# Sequence changes in a nanobody directed at a fibronectin type-III domain of usherin

The target, a fibronectin type-III domain of usherin, has the sequence: PPEGLSPPVISYVSMNPQKLLISWIPPEQSNGIIQSYRLQRNEMLYPFSFDPVTFNYTDEELLPFSTYSYALQACTSGGCSTSKPTSITTLEAAPS

The starting nanobody (VHH) has the sequence: QVQLQESGGGLVQPGGSLRLSCAASGFTGDPLMDSWVRQAPGEGREWVSSIRWSDGSTYYADSVKGRFTIARDNVKNTLYLLMDSLKSDDTAVYYCARIYRYDDSALLSWGQGTQVTVSS

Folding the sequences together gives this model.
Amino acid sequence: PPEGLSPPVISYVSMNPQKLLISWIPPEQSNGIIQSYRLQRNEMLYPFSFDPVTFNYTDEELLPFSTYSYALQACTSGGCSTSKPTSITTLEAAPS
Amino acid sequence: QVQLQESGGGLVQPGGSLRLSCAASGFTGDPLMDSWVRQAPGEGREWVSSIRWSDGSTYYADSVKGRFTIARDNVKNTLYLLMDSLKSDDTAVYYCARIYRYDDSALLSWGQGTQVTVSS
């Protein structure tokens, strides 16, 4: 499995309280051919994966003023490794 | 949208060197990450190397570490892959790819590829 996998970096998107940009970097040691990346949100693994040249994902339809935790998984044929998580709180929405 | 064009591929003997170039043109947005990927005949795509735009950090697959160097020229808006100590296993079509921010989104664009052939 890959080694030295950094937590993803999370950014706000155009001051939108329901979107987050999740960015990541390759592992320090691939230990094989990287086949995919996957994301966990609040310890739940997304059902889809990203090819090995995708390093960003825009998460959408999130709740405003809510805390989300993201971790990255990188996989080879020899197995997967998971980073430590990064947390962020979405922006507040205007009252309605 | 960004357009990417690779060049510099060719036929080389084992142990040889090549420099690949990837020229970017058109609307480039805010670039985030540039990468090289290769695909050998009948195989899937293999990530080779990346460079992060924000701080210039470089990343390499273990198979090329110590032999390949990724670099960029911000003035020419060009990405390079310097390949040394080439092996037959390096034979592939090499593509460059760019992730960039446009409006609310991160987008991925690909080049058309350049062939590298390492044969004895």

The site spans loops and adjoining strands of the target. The nanobody's framework and second complementarity-determining region (CDR2) meet the target loop from Ile25 to Ile34. Framework, CDR1 and CDR3 residues cover target Pro52 to Asn56, and CDR3 also reaches target Val13, Ser14 and Lys19. Numbering is sequential along each chain and follows no antibody scheme.

All structures and outcomes here are computed predictions, untested by experiment. Each variant is built on the best design so far, the current lead, which is initially the starting nanobody. Mutations always refer to the binder.

## 1. p.Ser35Arg/p.Asp103Leu/p.Leu108Tyr

Ser35 in CDR1 grazes target Phe55, while in CDR3 Asp103 lightly touches target Ser14 and Leu108 brushes target Val53 and Thr54. The variant scores below the current lead and cannot be placed reliably on the target. A long, charged arginine may suit the surroundings of Phe55 poorly, but its effect is not isolated.

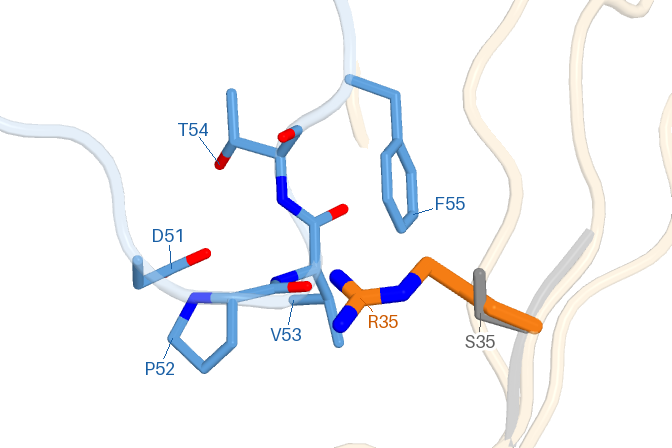
The p.Ser35Arg site, with the old side chain in gray, the new one in orange and target Asp51 to Phe55 in blue. Here and below, any dashes link polar atoms that lie close in one sampled model; a bond that most other predictions lack is treated as absent in the text.

## 2. p.Ser35Asp

Ser35, at the edge of target Phe55, now changes alone to aspartate. The result falls below the current lead, with no dependable binding geometry. A plausible reason is the cost of stripping water from a carboxylate beside an aromatic ring.

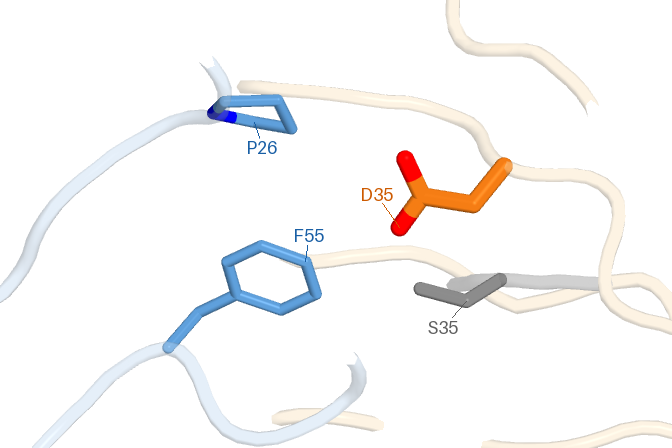
The p.Ser35Asp mutation beside target Pro26 and Phe55.

## 3. p.Ser105Thr

In CDR3, Ser105 makes only glancing contact with target Thr58. With threonine, the design scores about level with the current lead, and the mutation is not kept. Thr105 has no persistent target contact, so its extra methyl group appears to add nothing.

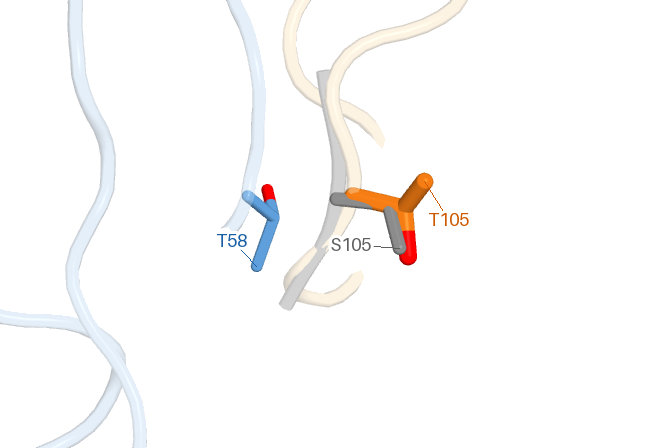
The p.Ser105Thr mutation with target Thr58.

## 4. p.Tyr59Phe/p.Asp104Glu/p.Ser105Lys

Tyr59 in CDR2 rests on target Ile25 and Pro26, and Ser105 skims target Thr58. Asp104 in CDR3 lies against target Val13, hydrogen-bonds to Ser14 and forms a salt bridge with Lys19. Changing all three puts the variant below the current lead. Its placement is uncertain, but the longer glutamate could misalign the polar contacts, or the new lysine could repel target Lys19.

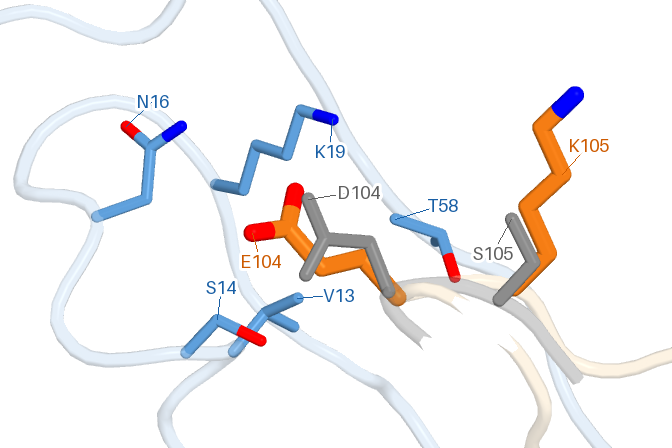
The p.Asp104Glu/p.Ser105Lys pair with target Val13, Ser14, Lys19 and Thr58.

## 5. p.Asp104Thr

Threonine replaces Asp104, the partner of target Val13, Ser14 and Lys19. This variant scores below the current lead and yields no reliable complex. Threonine can hydrogen-bond but carries no charge, so loss of the salt bridge is the likely cause.

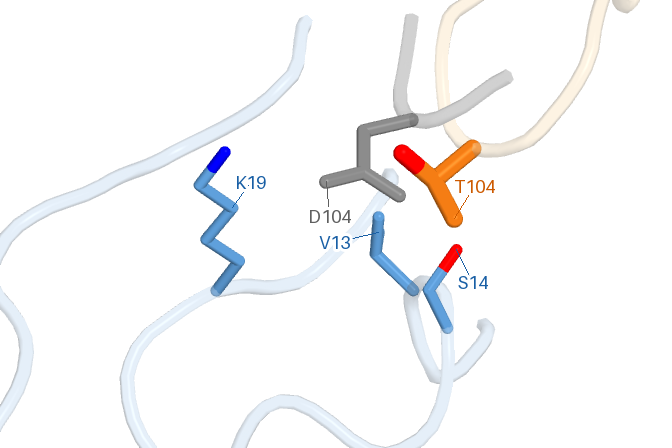
The p.Asp104Thr mutation near target Val13, Ser14 and Lys19.

## 6. p.Ser35Phe/p.Tyr59Leu/p.Asp103Asn

Tyr59 covers target Ile25 and Pro26, whereas Ser35 and Asp103 only just reach target Phe55 and Ser14, respectively. The combination comes in below the current lead, and its contacts cannot be assigned. Leucine may be a poor substitute for the flat tyrosine ring, although either accompanying mutation could contribute.

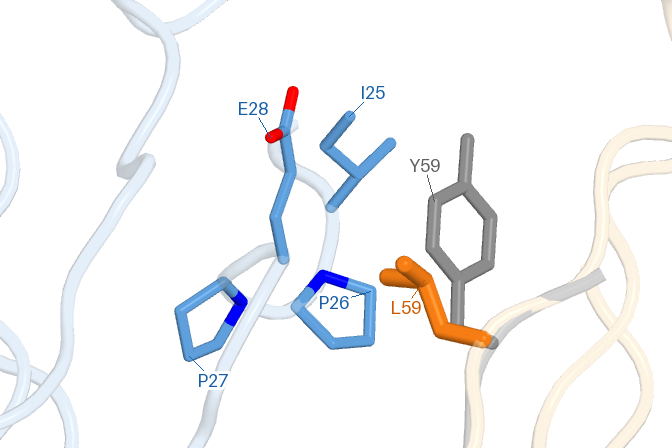
The p.Tyr59Leu mutation alongside target Ile25 to Glu28.

## 7. p.Met33Glu/p.Ser35Tyr/p.Ser50Ile

Met33 in CDR1 sits against target Phe55, Ser35 borders the same ring, and Ser50 in CDR2 grazes both it and target Pro26. Together the mutations score below the current lead, without a trustworthy orientation. Added charge and bulk around a single aromatic side chain may be hard to accommodate.

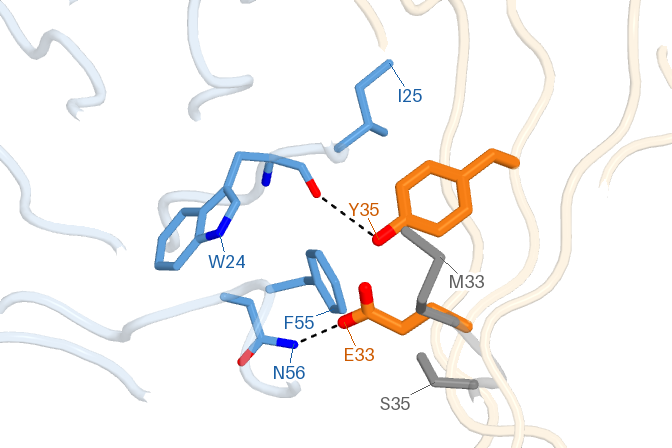
The p.Met33Glu/p.Ser35Tyr pair with target Trp24, Ile25, Phe55 and Asn56.

## 8. p.Met33Gln/p.Ala106Asn/p.Leu108His

Met33 contacts target Phe55, Ala106 in CDR3 contacts target Asn56, and Leu108 lightly meets target Val53 and Thr54. The variant scores below the current lead. No clear binding mode emerges, possibly because each mutation puts a polar group where a nonpolar one faces the target.

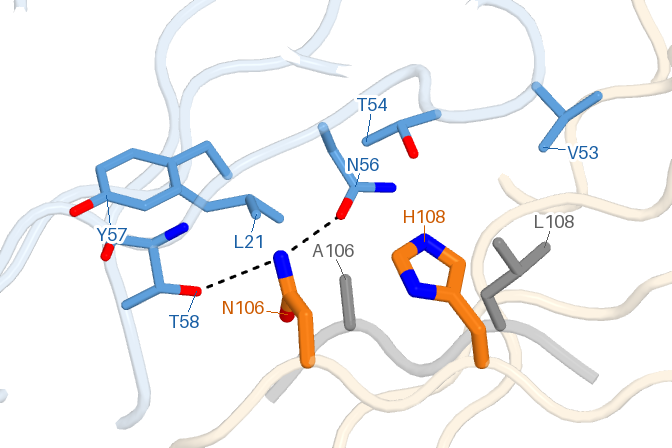
The p.Ala106Asn/p.Leu108His pair with target residues including Val53, Thr54 and Asn56.

## 9. p.Ser35Asp/p.Ser50Ile/p.Asp104Arg

Both serines bordering target Phe55 change, along with the aspartate paired with target Lys19. The design ends up below the current lead and lacks a convincing placement. Asp35 is already unfavorable alone, and reversing the charge opposite Lys19 probably adds repulsion.

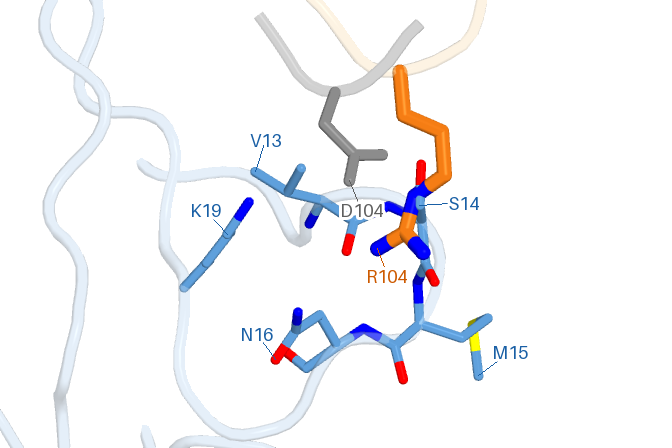
The p.Asp104Arg mutation with target Val13 to Asn16 and Lys19.

## 10. p.Thr28Leu/p.Ile99Leu/p.Arg101Leu

Thr28 in CDR1 has no lasting target contact. In CDR3, Ile99 lies against target Thr54, Phe55 and Asn56, and Arg101 brushes target Tyr12 and Leu21. With leucine at all three positions, the variant scores below the current lead. The modelled complex is too uncertain to show which mutation is responsible.

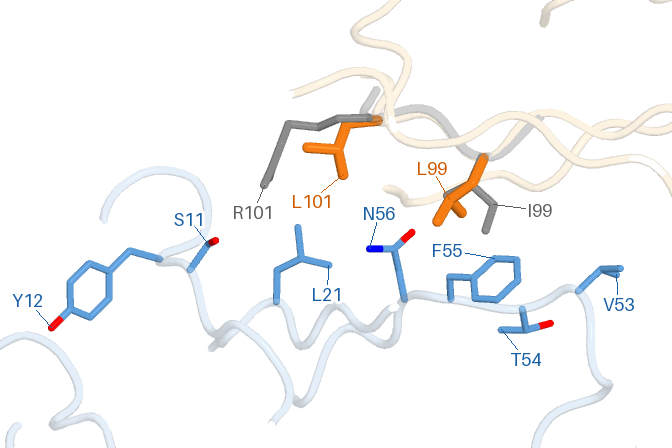
The p.Ile99Leu/p.Arg101Leu pair with target Tyr12, Leu21 and Val53 to Asn56.

## 11. p.Ser50Gly/p.Asp103Lys/p.Leu108Val

These residues all make marginal contacts: Ser50 with target Pro26 and Phe55, Asp103 with target Ser14, and Leu108 with target Val53 and Thr54. Their replacement scores below the current lead and leaves the geometry unresolved. Such light original contacts do not explain the decline.

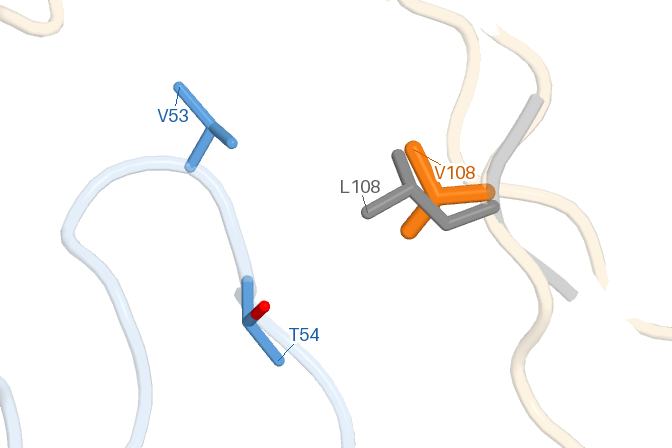
The p.Leu108Val mutation beside target Val53 and Thr54.

## 12. p.Tyr59Asn

Tyr59, which lies over target Ile25 and Pro26, is the only residue changed. Asparagine scores below the tyrosine of the current lead. The variant has no reliable placement, but a small polar amide presumably cannot cover these nonpolar side chains as the ring does.

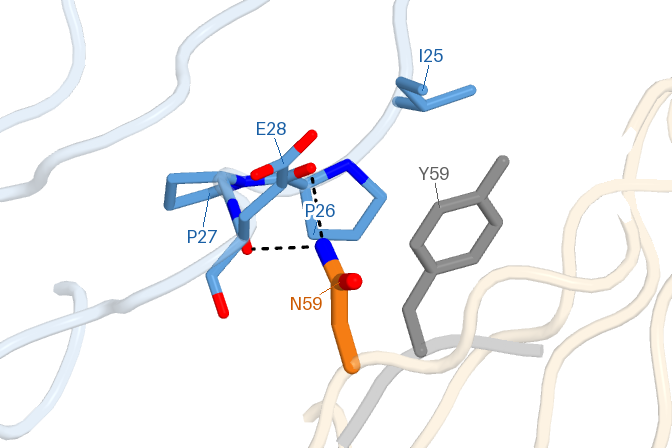
The p.Tyr59Asn mutation with target Ile25 to Glu28.

## 13. p.Arg52Tyr

Arg52 in CDR2 makes slight contact with target Ile25. Exchanging it for tyrosine takes the design below the current lead. No new contacts can be established, and the faint original one offers no clear explanation.

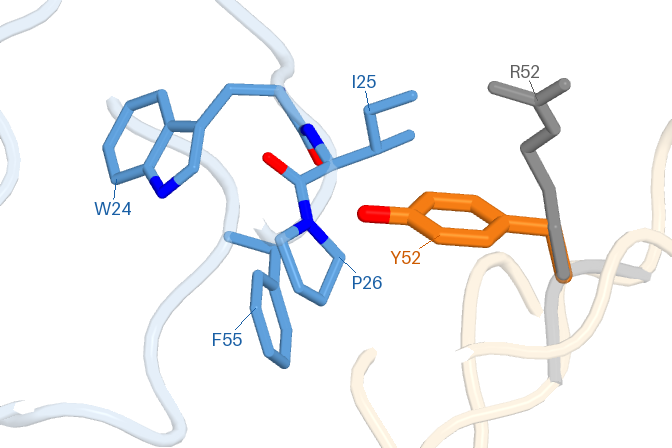
The p.Arg52Tyr mutation near target Trp24, Ile25, Pro26 and Phe55.

## 14. p.Ile99Ala

Alanine shortens the side chain of Ile99, which presses on target Thr54, Phe55 and Asn56. The variant scores far above the current lead and takes its place.

Ala99 itself only grazes target Asn56, and binder Trp47 loses its contact with target Pro52. However, binder Leu32 now meets target Asn56, binder Met33 reaches target Ile25, and binder Asp104 gains a backbone hydrogen bond to target Thr58. This suggests that the bulky isoleucine keeps neighboring residues from settling onto the target.

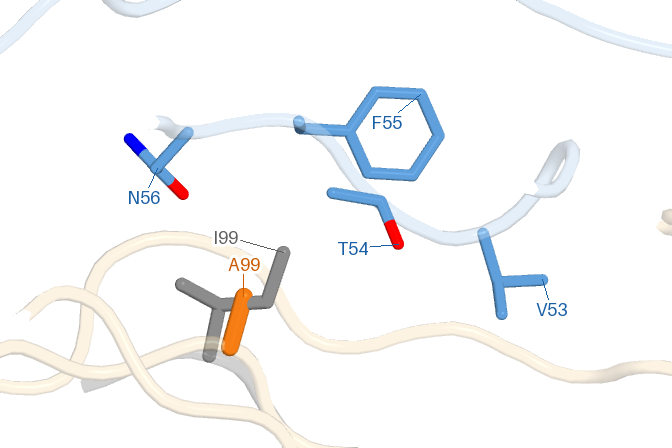
The p.Ile99Ala mutation facing target Val53 to Asn56.

## 15. p.Leu32Ile/p.Met33Phe/p.Ser50Arg

With Ala99 in place, Leu32 in CDR1 contacts target Asn56, Met33 contacts target Ile25 and Phe55, and Ser50 skims that phenylalanine. The variant drops far below the current lead, with no credible binding arrangement. The larger side chains may crowd target Phe55, though the three effects cannot be separated.

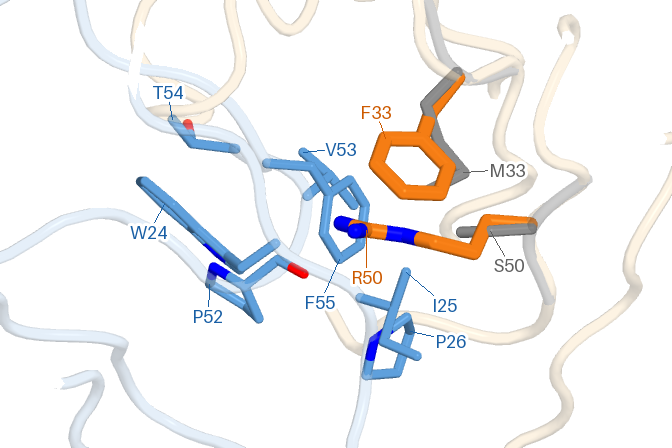
The p.Met33Phe/p.Ser50Arg pair with target Trp24 to Pro26 and Pro52 to Phe55.

## 16. p.Tyr59Ala/p.Ala99Phe/p.Asp104Tyr

Tyr59 rests on target Ile25 and Pro26, Ala99 just reaches target Asn56, and Asp104 engages target Val13, Ser14, Lys19 and Thr58. This combination scores far below the current lead and cannot be positioned with confidence. Earlier single mutations make each change suspect, since the design loses the ring at 59, regains bulk at 99 and gives up the charge at 104.

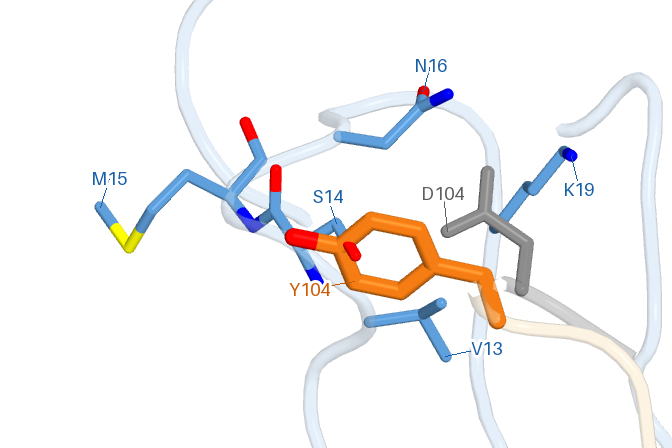
The p.Asp104Tyr mutation with target Val13 to Asn16 and Lys19.

## 17. p.Arg101Leu

Arg101, in light contact with target Tyr12 and Leu21, changes alone to leucine. The variant scores above the current lead, and Leu101 is carried forward with Ala99.

Leu101 nestles against target Val13 and Leu21, a nonpolar patch that probably suits it better than a charged side chain. Binder Trp47 gains contact with target Phe55, while binder Met33 and Arg52 no longer pack against target Ile25. The same mutation is present in variant 10, whose decline therefore probably reflects the accompanying leucines at 28 or 99.

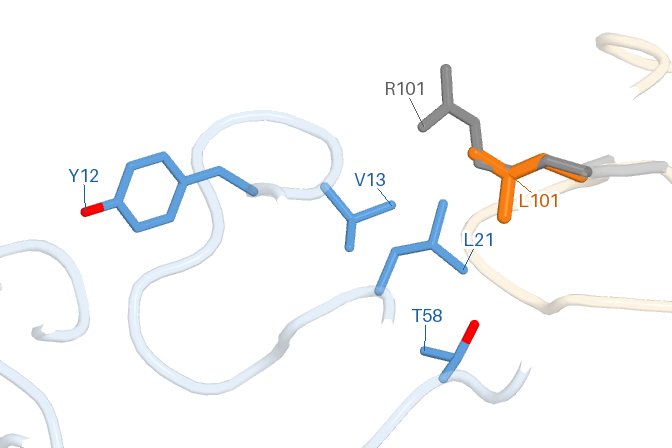
The p.Arg101Leu mutation among target Tyr12, Val13, Leu21 and Thr58.

## 18. p.Ser35Thr/p.Ser50Met/p.Asp104Tyr

Ser35 and Ser50 both graze target Phe55, while Asp104 touches target Val13 and bonds with Ser14, Lys19 and Thr58. The resulting design scores far below the current lead.

Thr35 and Met50 both pack against target Phe55, Met50 also meets target Ile25, and binder Leu32 reaches target Leu21. Tyr104 lies on target Val13 and Ser14 but makes none of the aspartate's polar bonds. In the framework, Trp47 loses target Ile34 and Asp62 loses hydrogen bonds to target Ser30. The added packing apparently fails to offset these losses, although no single mutation can be blamed.

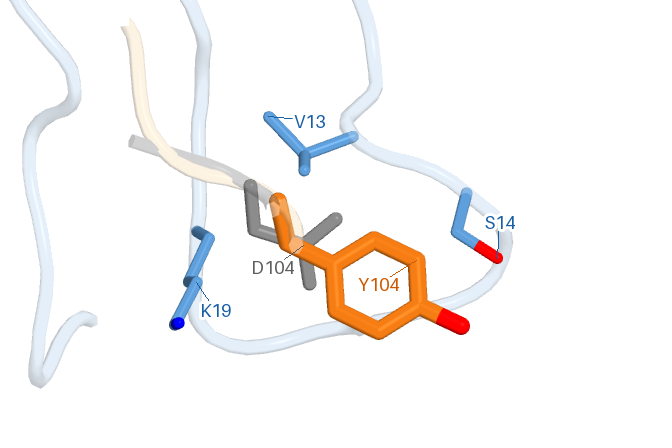
The p.Asp104Tyr mutation beside target Val13, Ser14 and Lys19.

## 19. p.Asp30Ser/p.Ser105Tyr/p.Leu107Glu

Neither Asp30 in CDR1 nor Leu107 in CDR3 contacts the target consistently, and Ser105 only brushes target Thr58 and Glu60. Scoring above the current lead, this variant replaces it.

Tyr105 hydrogen-bonds to target Lys19 and Glu60 and lies against Thr58 and Glu60, while binder Ser30 and Glu107 make no stable target contact. The tyrosine's long reach and terminal hydroxyl offer a plausible explanation, but no variant isolates it, so the gain belongs to the three mutations together.

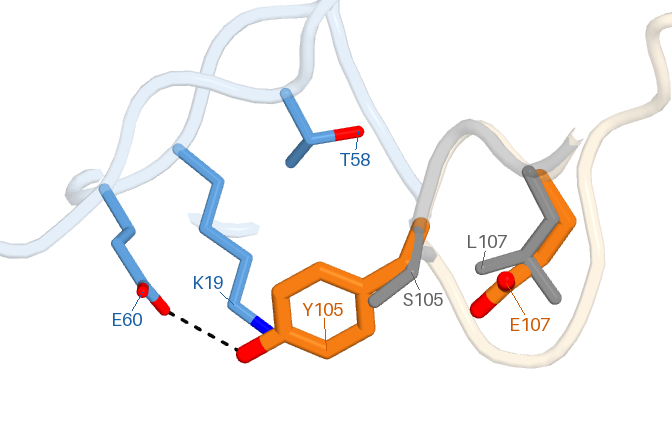
The p.Ser105Tyr/p.Leu107Glu pair with target Lys19, Thr58 and Glu60.

## The final design and the preferences of the site

The best design overall is variant 19, carrying p.Asp30Ser/p.Ile99Ala/p.Arg101Leu/p.Ser105Tyr/p.Leu107Glu. It scores far above the starting nanobody, and its interface is predicted with confidence.

Its sequence is: QVQLQESGGGLVQPGGSLRLSCAASGFTGSPLMDSWVRQAPGEGREWVSSIRWSDGSTYYADSVKGRFTIARDNVKNTLYLLMDSLKSDDTAVYYCARAYLYDDYAELSWGQGTQVTVSS

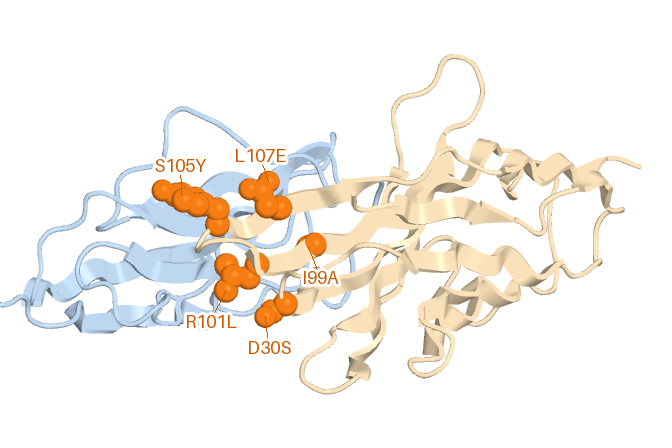
The whole final complex, with the target in pale blue, the binder in pale orange and side chains that differ from the start as orange spheres.

The modelled interface rests partly on framework residues that no variant tests. Binder Val37, Trp47 and Trp110 surround target Val53, with Trp47 also reaching target Pro26, Ile34, Pro52 and Phe55. Binder Glu46 meets target Ile33, while binder Asp62 and Lys65 hydrogen-bond to the target loop from Glu28 to Asn31.

In CDR3, the predictions favor a small side chain at 99, a nonpolar leucine at 101 against target Leu21, and aspartate at 104 to pair with target Ser14 and Lys19. The favored design also has tyrosine at 105, linking target Lys19 and Glu60, and alanine at 106, which fits against target Asn56 and Tyr57 and makes a backbone hydrogen bond to Thr58. In the other loops, the predictions support keeping Tyr59 over target Ile25 and Pro26, and retaining Arg52. Binder Leu32 on target Asn56 and binder Met33 on target Phe55 also seem worth keeping, although they change only in combinations.

The predictions argue against bulk at binder position 99, loss of the negative charge at 104, a small polar residue at 59 and an acidic one at 35. Every variant that enlarges binder Ser35 or Ser50 beside target Phe55 also scores below the lead it is built on, so both are best left small.